# Mutating an antibody against an ACT domain-containing protein

The target is an ACT domain-containing protein from a Gemmatimonadota bacterium.

Target sequence: MSVPMAYALSLHVDQDLLALGRAIGELRRRNLKVSAITLGPGADAGQARLTVIVDADEGTVEMAMRKLLKVSGVRGAMRELQ

Starting antibody Fv, with each chain numbered sequentially: VH: QVQLVQSGAEVKKPGSSVKVSCKASGGSLSSFAISWVRQAPGQGLEWMGWISPRLGITNYAQKFQGRVIITADESSNTAYMELNSLKSEDTAVYYCAKYNIDGVFRGGGILLNSMDIWGQGTMVTVSS VL: DIVLTQTPLSLPVSLGDQASISCRSSQSLVNVFGETFLHWYLQKPGQSPKLLIYKVSNRFSGVPDRFSGSGSGTDFTLKISRVEAEDLGVYFCSQTSDGNLVTFGAGTKLELK

A model of the two together, with the target as the first chain:
């Protein structure tokens, strides 16, 4: 069993409420323990950076990233161990 | 602990090919990307390409496109680099190194982190 | 393609000196996440390269705190506060911010005067 750790999960996502809602919904479906959510401007026009601090093992985070990338409006995902 | 162990030194004639192996232990080859980097005597590091076995993606430096073939065998947990049409300037130490994949993009791009584990190197000498 | 230019190419020091090595990128290394994937490696004589610093300023496990990395955009610096004998060798900067492509600087040889 992997040990849960704190990860910053960052999404490059369309800057609209439907896309943001779909991304958050996928995180909810994963039943991830979330301690923080930050929304900021993205590097590209019409895009946002959604960062979520999650407490989960690496495998769970990796699976979440792959599923999030399939969500309409999510263009990229990365993780960083906190 | 992931470790990368490479095949032994080789002496080759010009025009021939070499295939260097890189066996992973302490972790599955499918969990990361493998890079190949060479270093001619007294020279710097030169990136050749990488493979992500799980994603089925390879990427080659333009200088080596058409001469290098990077493959992986998940059943033996081993990556390979084959360099064809060898010349004397291909004399170098060849390293494999592992990346962690930090991110992914829609459309197939990959965000690679640093090369945290390196193999011991394989000396390939190309001489008549 | 991204070019990394290291200066100096050779850096003679005495033990105990502070050392500073520069790496300049031909274009910004900031990606769409606002992250910068610029890394530093040390190759000691007769050894494989080893990771020192990843993502500009993060020390890899086991790397002493006398090593620090800094910079942003196109200009990056590796500093060693007090050079020790085990720090001698060739330092390389490298980038992985260009998505699928990897670039190395030419290297900086840290050597005794």

Every gain, loss or unchanged outcome below is a computational estimate, as is every structure; nothing has been measured.

## Design 1: valine in place of heavy Ile101, proline in place of heavy Arg106

Both positions lie in CDR-H3. Ile101 makes a backbone hydrogen bond with target Arg79. Arg106 pairs backbones with target Arg75, rests against Leu69 and Arg75, and hydrogen-bonds to the backbone of Leu69, Val71 and Val74. How do these mutations compare with the starting baseline?

Result: The design ranks far worse, with no reliable pose. Proline lacks both a backbone NH and arginine's hydrogen-bonding tip, making it the likelier cause.

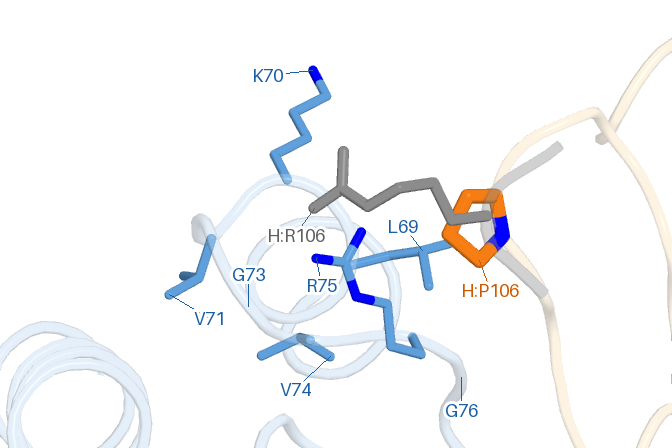
Proline in place of heavy Arg106 near target Leu69, Val74 and Arg75, with the old side chain gray, the new orange and target residues blue. Only one of the repeated predictions is pictured each time, with dashes for its possible hydrogen bonds; some don't hold up in repeat predictions, and the text doesn't count them.

## Design 2: valine in place of heavy Asp102

Asp102 pairs its backbone with target Arg79. Does the side chain matter here?

Result: This design is expected to be a much stronger binder and becomes the baseline. The pairing persists, so the contacts do not explain the gain. Valine favors extended backbones and may steady the loop along the target strand.

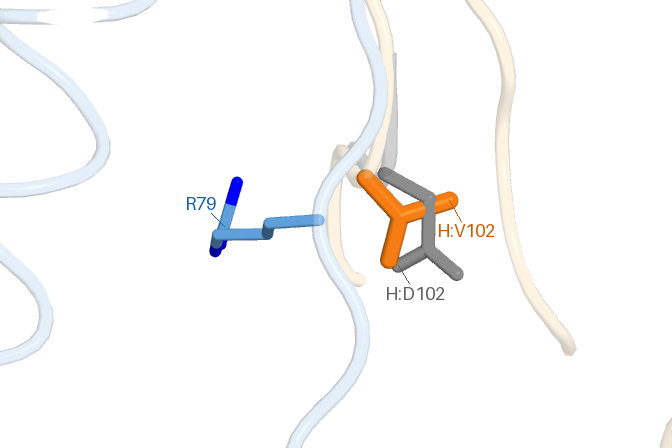
Valine in place of heavy Asp102, beside target Arg79.

## Design 3: alanine in place of heavy Val104, histidine in place of heavy Phe105, leucine in place of light Val32, isoleucine in place of light Gly34

Val104 touches target Leu69 and pairs backbones with Ala77, while Phe105 grazes Leu69, Arg75 and Gly76. In CDR-L1, Val32 contacts target His12 and Ala43, and Gly34 brushes Arg49. What follows from reshaping both loops?

Result: It scores far below the baseline. Ile34 reaches target Pro41, Gly42 and Ala43, and light Glu35 gains a salt bridge to target Arg49. However, Ala104 loses target Leu69 and Leu32 loses Ala43, which may outweigh those additions.

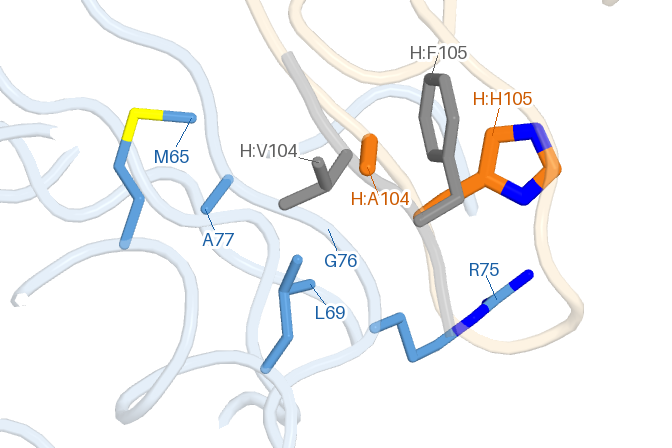
Alanine and histidine in place of heavy Val104 and Phe105, near target Leu69 and Ala77.

## Design 4: methionine in place of heavy Gly103

Gly103 lightly touches target Met65, Ala77 and Met78. What would a hydrophobic side chain do?

Result: The mutation is predicted to be very harmful, and no convincing pose emerges. The site may lack room, or the loop may need glycine's flexibility.

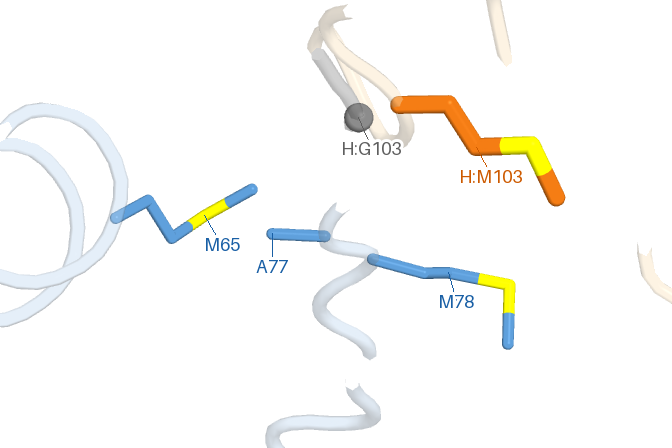
Methionine in place of heavy Gly103, near target Met65, Ala77 and Met78.

## Design 5: tyrosine in place of heavy Leu55

Leu55, in CDR-H2, just reaches target Arg66. How does an aromatic ring with a hydroxyl fare?

Result: It is predicted to be harmless, ranking about level, and the baseline stays. Tyr55 hydrogen-bonds to target Glu62, but that bond may simply replace one with water.

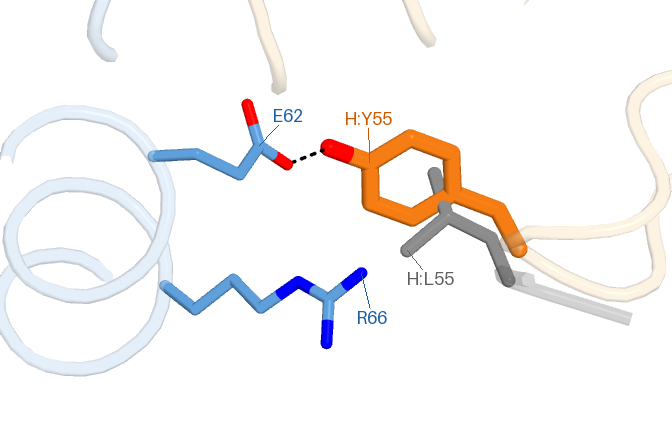
Tyrosine in place of heavy Leu55, near target Glu62 and Arg66.

## Design 6: isoleucine in place of heavy Val102, serine in place of heavy Gly109

Val102 pairs backbones with target Arg79, and Gly109 has no lasting target contact. What do these small enlargements do?

Result: The pair is expected to reduce affinity sharply. The pairing survives and light Glu35 gains a salt bridge to target Arg49, while light Val32 loses target Ala43. These shifts hardly explain the drop; serine might distort CDR-H3.

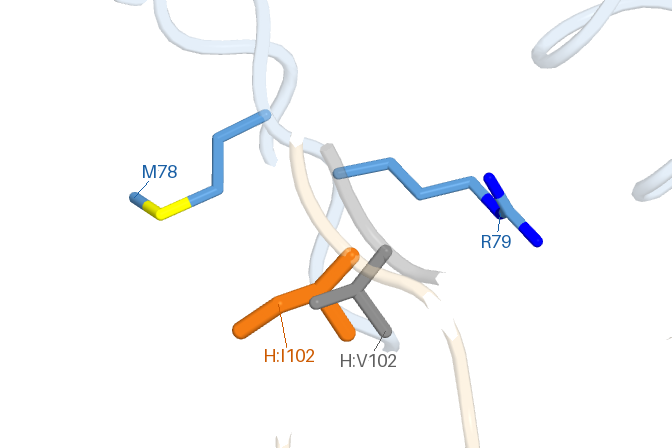
Isoleucine in place of heavy Val102, beside target Met78 and Arg79.

## Design 7: serine in place of heavy Arg54, isoleucine in place of light Val32, tyrosine in place of light Phe33, aspartate in place of light Glu35

Arg54 forms a salt bridge with target Glu62, and Val32 touches His12 and Ala43. Phe33 nestles against target Ser10 to His12 and Gly76 to Met78. Glu35 lies on target Met78, near Glu80. How does this combination rank?

Result: Far worse, and without a dependable pose. A hydroxyl may fit poorly in Phe33's snug site, though any of the mutations could contribute.

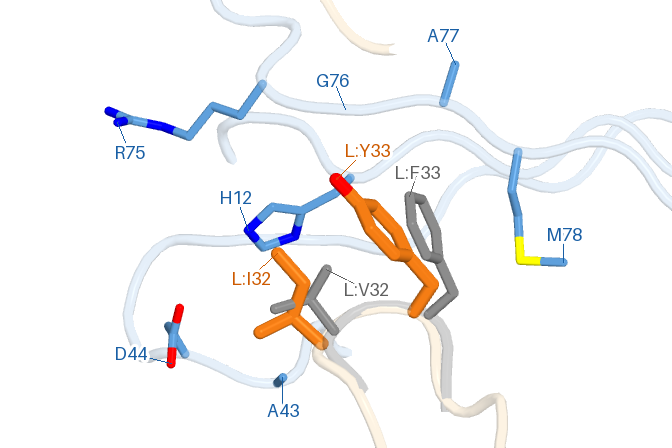
Tyrosine and isoleucine in place of light Phe33 and Val32, overlaid on the earlier pose near target His12, Ala43 and Met78.

## Design 8: serine in place of heavy Arg54, methionine in place of heavy Leu55, valine in place of heavy Ile101, aspartate in place of heavy Arg106

Arg54 and Leu55 face target Glu62 and Arg66, Ile101 bonds to Arg79, and Arg106 meets Arg75 and the backbone of Leu69, Val71 and Val74. What happens with less positive charge?

Result: A much weaker binder is expected. Val101 keeps its bond and Asp106 forms a salt bridge with target Arg75. That apparently cannot offset losing Arg106's side-chain hydrogen bonds and Arg54's salt bridge.

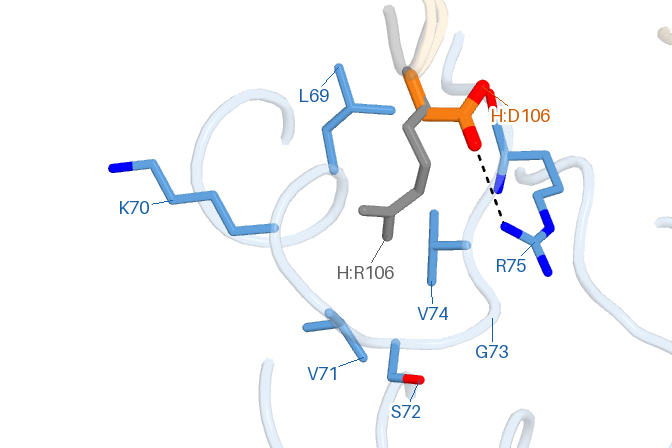
Aspartate in place of heavy Arg106, near target Leu69, Val74 and Arg75.

## Design 9: methionine in place of heavy Gly103, phenylalanine in place of heavy Val104, leucine in place of heavy Phe105, lysine in place of heavy Arg106

This stretch runs along target Arg75 to Met78 and touches Leu69. How does rewriting it turn out?

Result: The design scores far below the baseline and finds no clear pose. Met103 did as much alone, so little can be inferred about its companions.

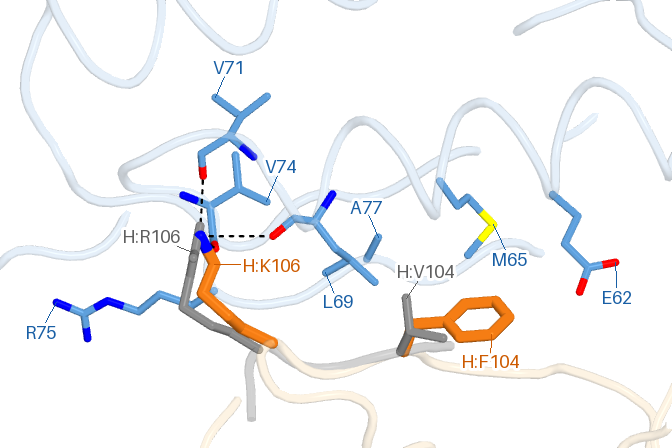
Lysine and phenylalanine in place of heavy Arg106 and Val104, near target Met65, Leu69 and Arg75.

## Design 10: methionine in place of heavy Tyr99, lysine in place of light Glu35

Tyr99 makes no persistent target contact. Glu35 rests on target Met78, close to the similarly charged Glu80. What does reversing its charge bring?

Result: The pair is expected to enhance affinity and becomes the baseline. Lys35 keeps the target Met78 contact and forms a salt bridge with Glu80. Turning repulsion into attraction is a plausible reason, although Met99 could help indirectly.

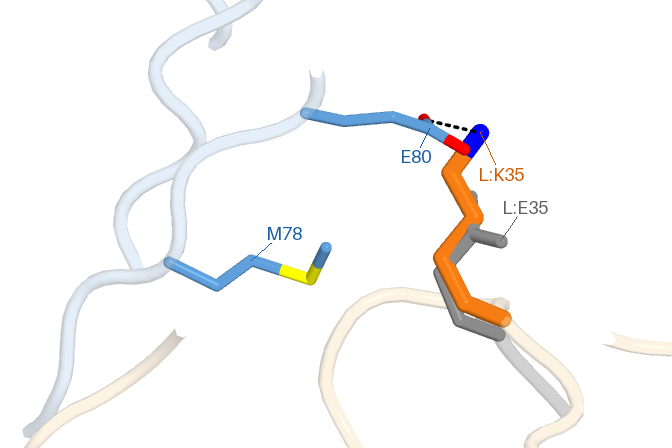
Lysine in place of light Glu35, beside target Met78 and Glu80.

## Design 11: glutamine in place of heavy Val102, tyrosine in place of light Gly34

Val102 pairs backbones with target Arg79, and Gly34 skims Arg49. How do larger, polar side chains compare?

Result: They rank worse. Gln102 adds contact with target Met78 and another hydrogen bond to Arg79's backbone. Tyr34 bonds to the backbone of target Pro41 and Gly42 and leans on Gly42, Ala43 and Arg49. The new contacts leave the decline unexplained; less favorable loop shapes are a possibility.

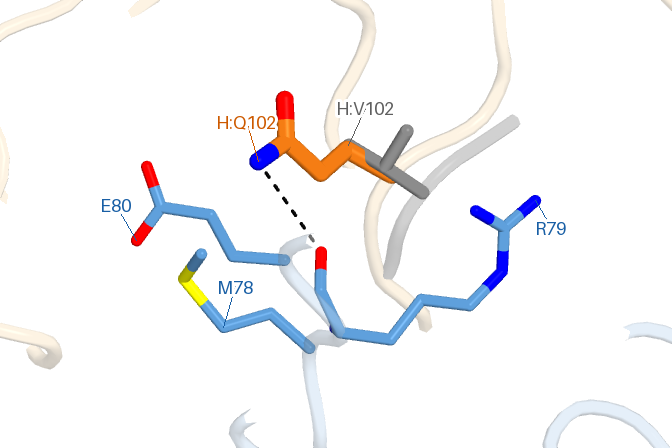
Glutamine in place of heavy Val102, beside target Met78, Arg79 and Glu80.

## Design 12: valine in place of heavy Ile101, arginine in place of heavy Val102, leucine in place of heavy Arg106, glycine in place of light Phe33

Ile101 and Val102 bond to target Arg79, Arg106 engages Leu69 and Arg75, and Phe33 lies between His12 and Met78. What is the combined effect?

Result: The set is predicted to be very harmful, leaving the pose uncertain. Removing Phe33's ring and Arg106's polar tip together probably strips away key anchors.

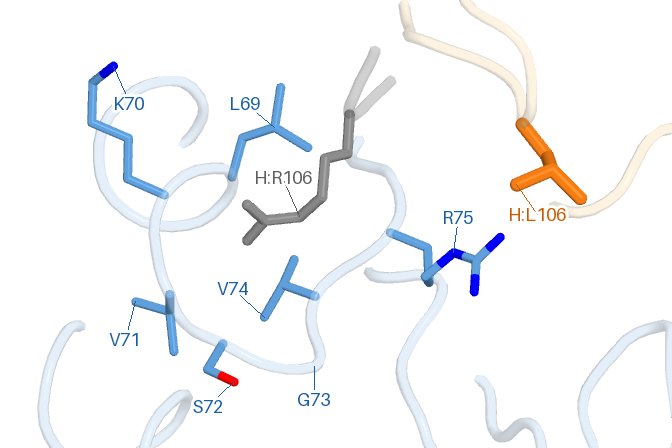
Leucine in place of heavy Arg106, overlaid on the earlier pose near target Leu69, Val74 and Arg75.

## Design 13: tryptophan in place of light Val32

Val32 sits against target His12 and Ala43. How does a large ring do there?

Result: The design scores far below the baseline. Trp32 keeps those contacts, reaches target Arg75 and adds a backbone hydrogen bond with His12. The contacts offer no explanation, though its bulk might strain CDR-L1.

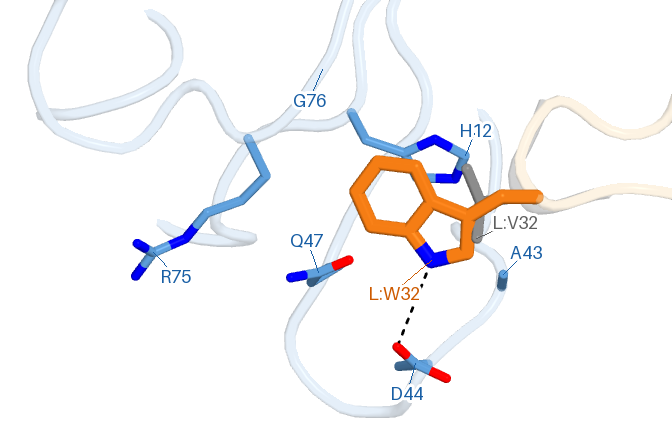
Tryptophan in place of light Val32, near target His12, Ala43 and Arg75.

## Design 14: methionine in place of heavy Gly103, histidine in place of light Lys55

Gly103 lies near target Met65, Ala77 and Met78. Lys55, in CDR-L2, forms a salt bridge with target Glu80. Where does this pair rank?

Result: It ranks far worse, with no trustworthy pose. Met103 could account for that alone, although mostly neutral histidine is also a poorer partner for glutamate.

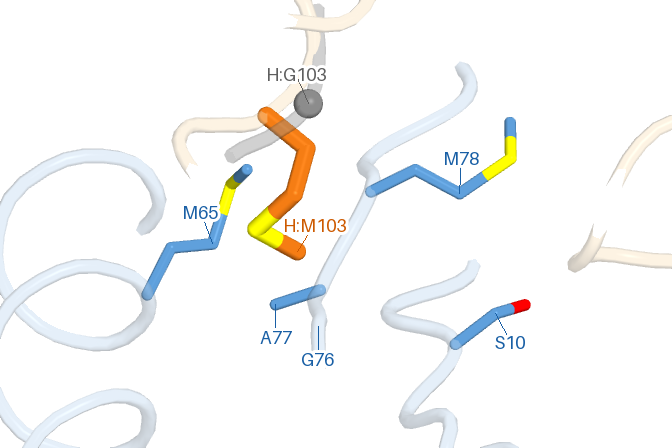
Methionine in place of heavy Gly103, overlaid on the earlier pose near target Met65, Ala77 and Met78.

## Design 15: leucine in place of heavy Arg54, phenylalanine in place of heavy Ile101, proline in place of light Gly34, histidine in place of light Phe37

Arg54 now sits near the positive target Arg66, and Ile101 bonds to Arg79. Gly34 brushes target Arg49, and Phe37 touches Met78. What comes of changing them together?

Result: This is expected to be a much weaker binder, and its pose is unresolved. Proline may bend CDR-L1, or histidine may suit target Met78 poorly; the effects cannot be separated.

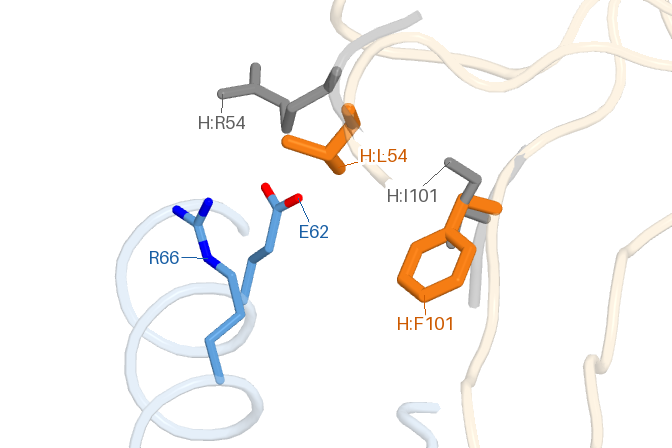
Leucine and phenylalanine in place of heavy Arg54 and Ile101, overlaid on the earlier pose near target Glu62 and Arg66.

## Design 16: valine in place of heavy Ile34, phenylalanine in place of heavy Val104, serine in place of light Gly99, isoleucine in place of light Val102

Only Val104 consistently meets the target, at Leu69 and the Ala77 backbone. The others lie in CDR-H1 and CDR-L3. How does this set fare?

Result: It scores above the baseline and replaces it. Phe104 keeps the backbone pairing and spreads over target Glu62, Met65, Arg66 and Leu69, while heavy Arg54 comes near target Arg79. Fuller coverage of the helix is the likeliest benefit, though no design isolates it.

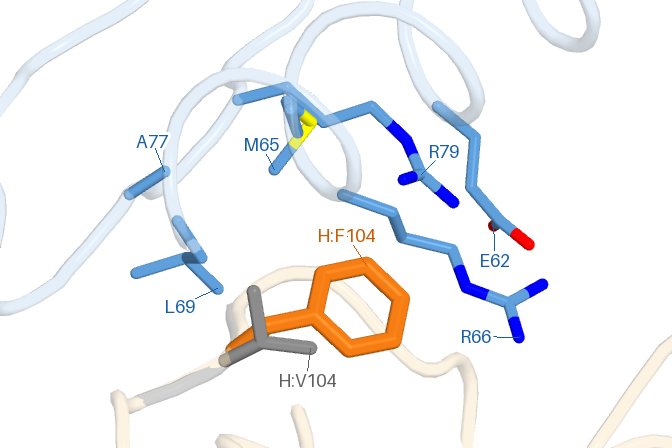
Phenylalanine in place of heavy Val104, near target Glu62, Met65, Arg66 and Leu69.

## Design 17: tryptophan in place of heavy Ile101, leucine in place of heavy Arg106

Ile101 bonds to target Arg79, and Arg106 to the backbone of Leu69, Val71, Val74 and Arg75. What do hydrophobic replacements do?

Result: They are expected to reduce affinity greatly. Trp101 adds contact with target Glu62, and Leu106 still pairs with Arg75. Leucine loses the other hydrogen bonds and the Leu69 packing, which probably drives the decline.

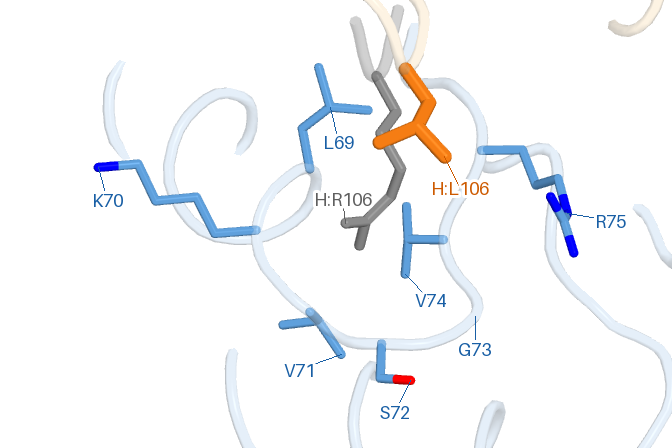
Leucine in place of heavy Arg106, near target Leu69, Val71, Val74 and Arg75.

## The final design

Design 16 is the best overall and ranks far better than the start. It carries heavy Val34, Met99, Val102 and Phe104, with light Lys35, Ser99 and Ile102.

Final sequence: VH: QVQLVQSGAEVKKPGSSVKVSCKASGGSLSSFAVSWVRQAPGQGLEWMGWISPRLGITNYAQKFQGRVIITADESSNTAYMELNSLKSEDTAVYYCAKMNIVGFFRGGGILLNSMDIWGQGTMVTVSS VL: DIVLTQTPLSLPVSLGDQASISCRSSQSLVNVFGKTFLHWYLQKPGQSPKLLIYKVSNRFSGVPDRFSGSGSGTDFTLKISRVEAEDLGVYFCSQTSDSNLITFGAGTKLELK

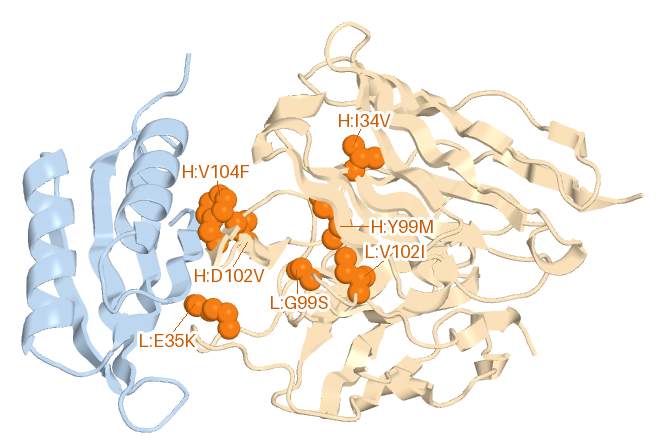
The final complex, with the target pale blue, the antibody pale orange and mutated side chains as orange spheres.

## What this target wants

The predictions favor a CDR-H3 that pairs its backbone with target Arg75, Ala77 and Arg79, with valine at heavy 102 and glycine at heavy 103. Phenylalanine at heavy 104 appears to suit the helix around target Met65 and Leu69. Arginine at heavy 106 bonds to the target backbone at that helix's end; every design replacing it ranks far worse, though each carries other mutations.

On the light chain, the favored arrangement has compact Val32, aromatic Phe33 against the target strands and Phe37 on target Met78. Light Lys35 and Lys55 complement target Glu80, as heavy Arg54 does Glu62.

The predictions argue against methionine at heavy 103, tryptophan at light 32 and, less certainly, negative charge near target Glu80. Extra contacts alone do not assure a better rank.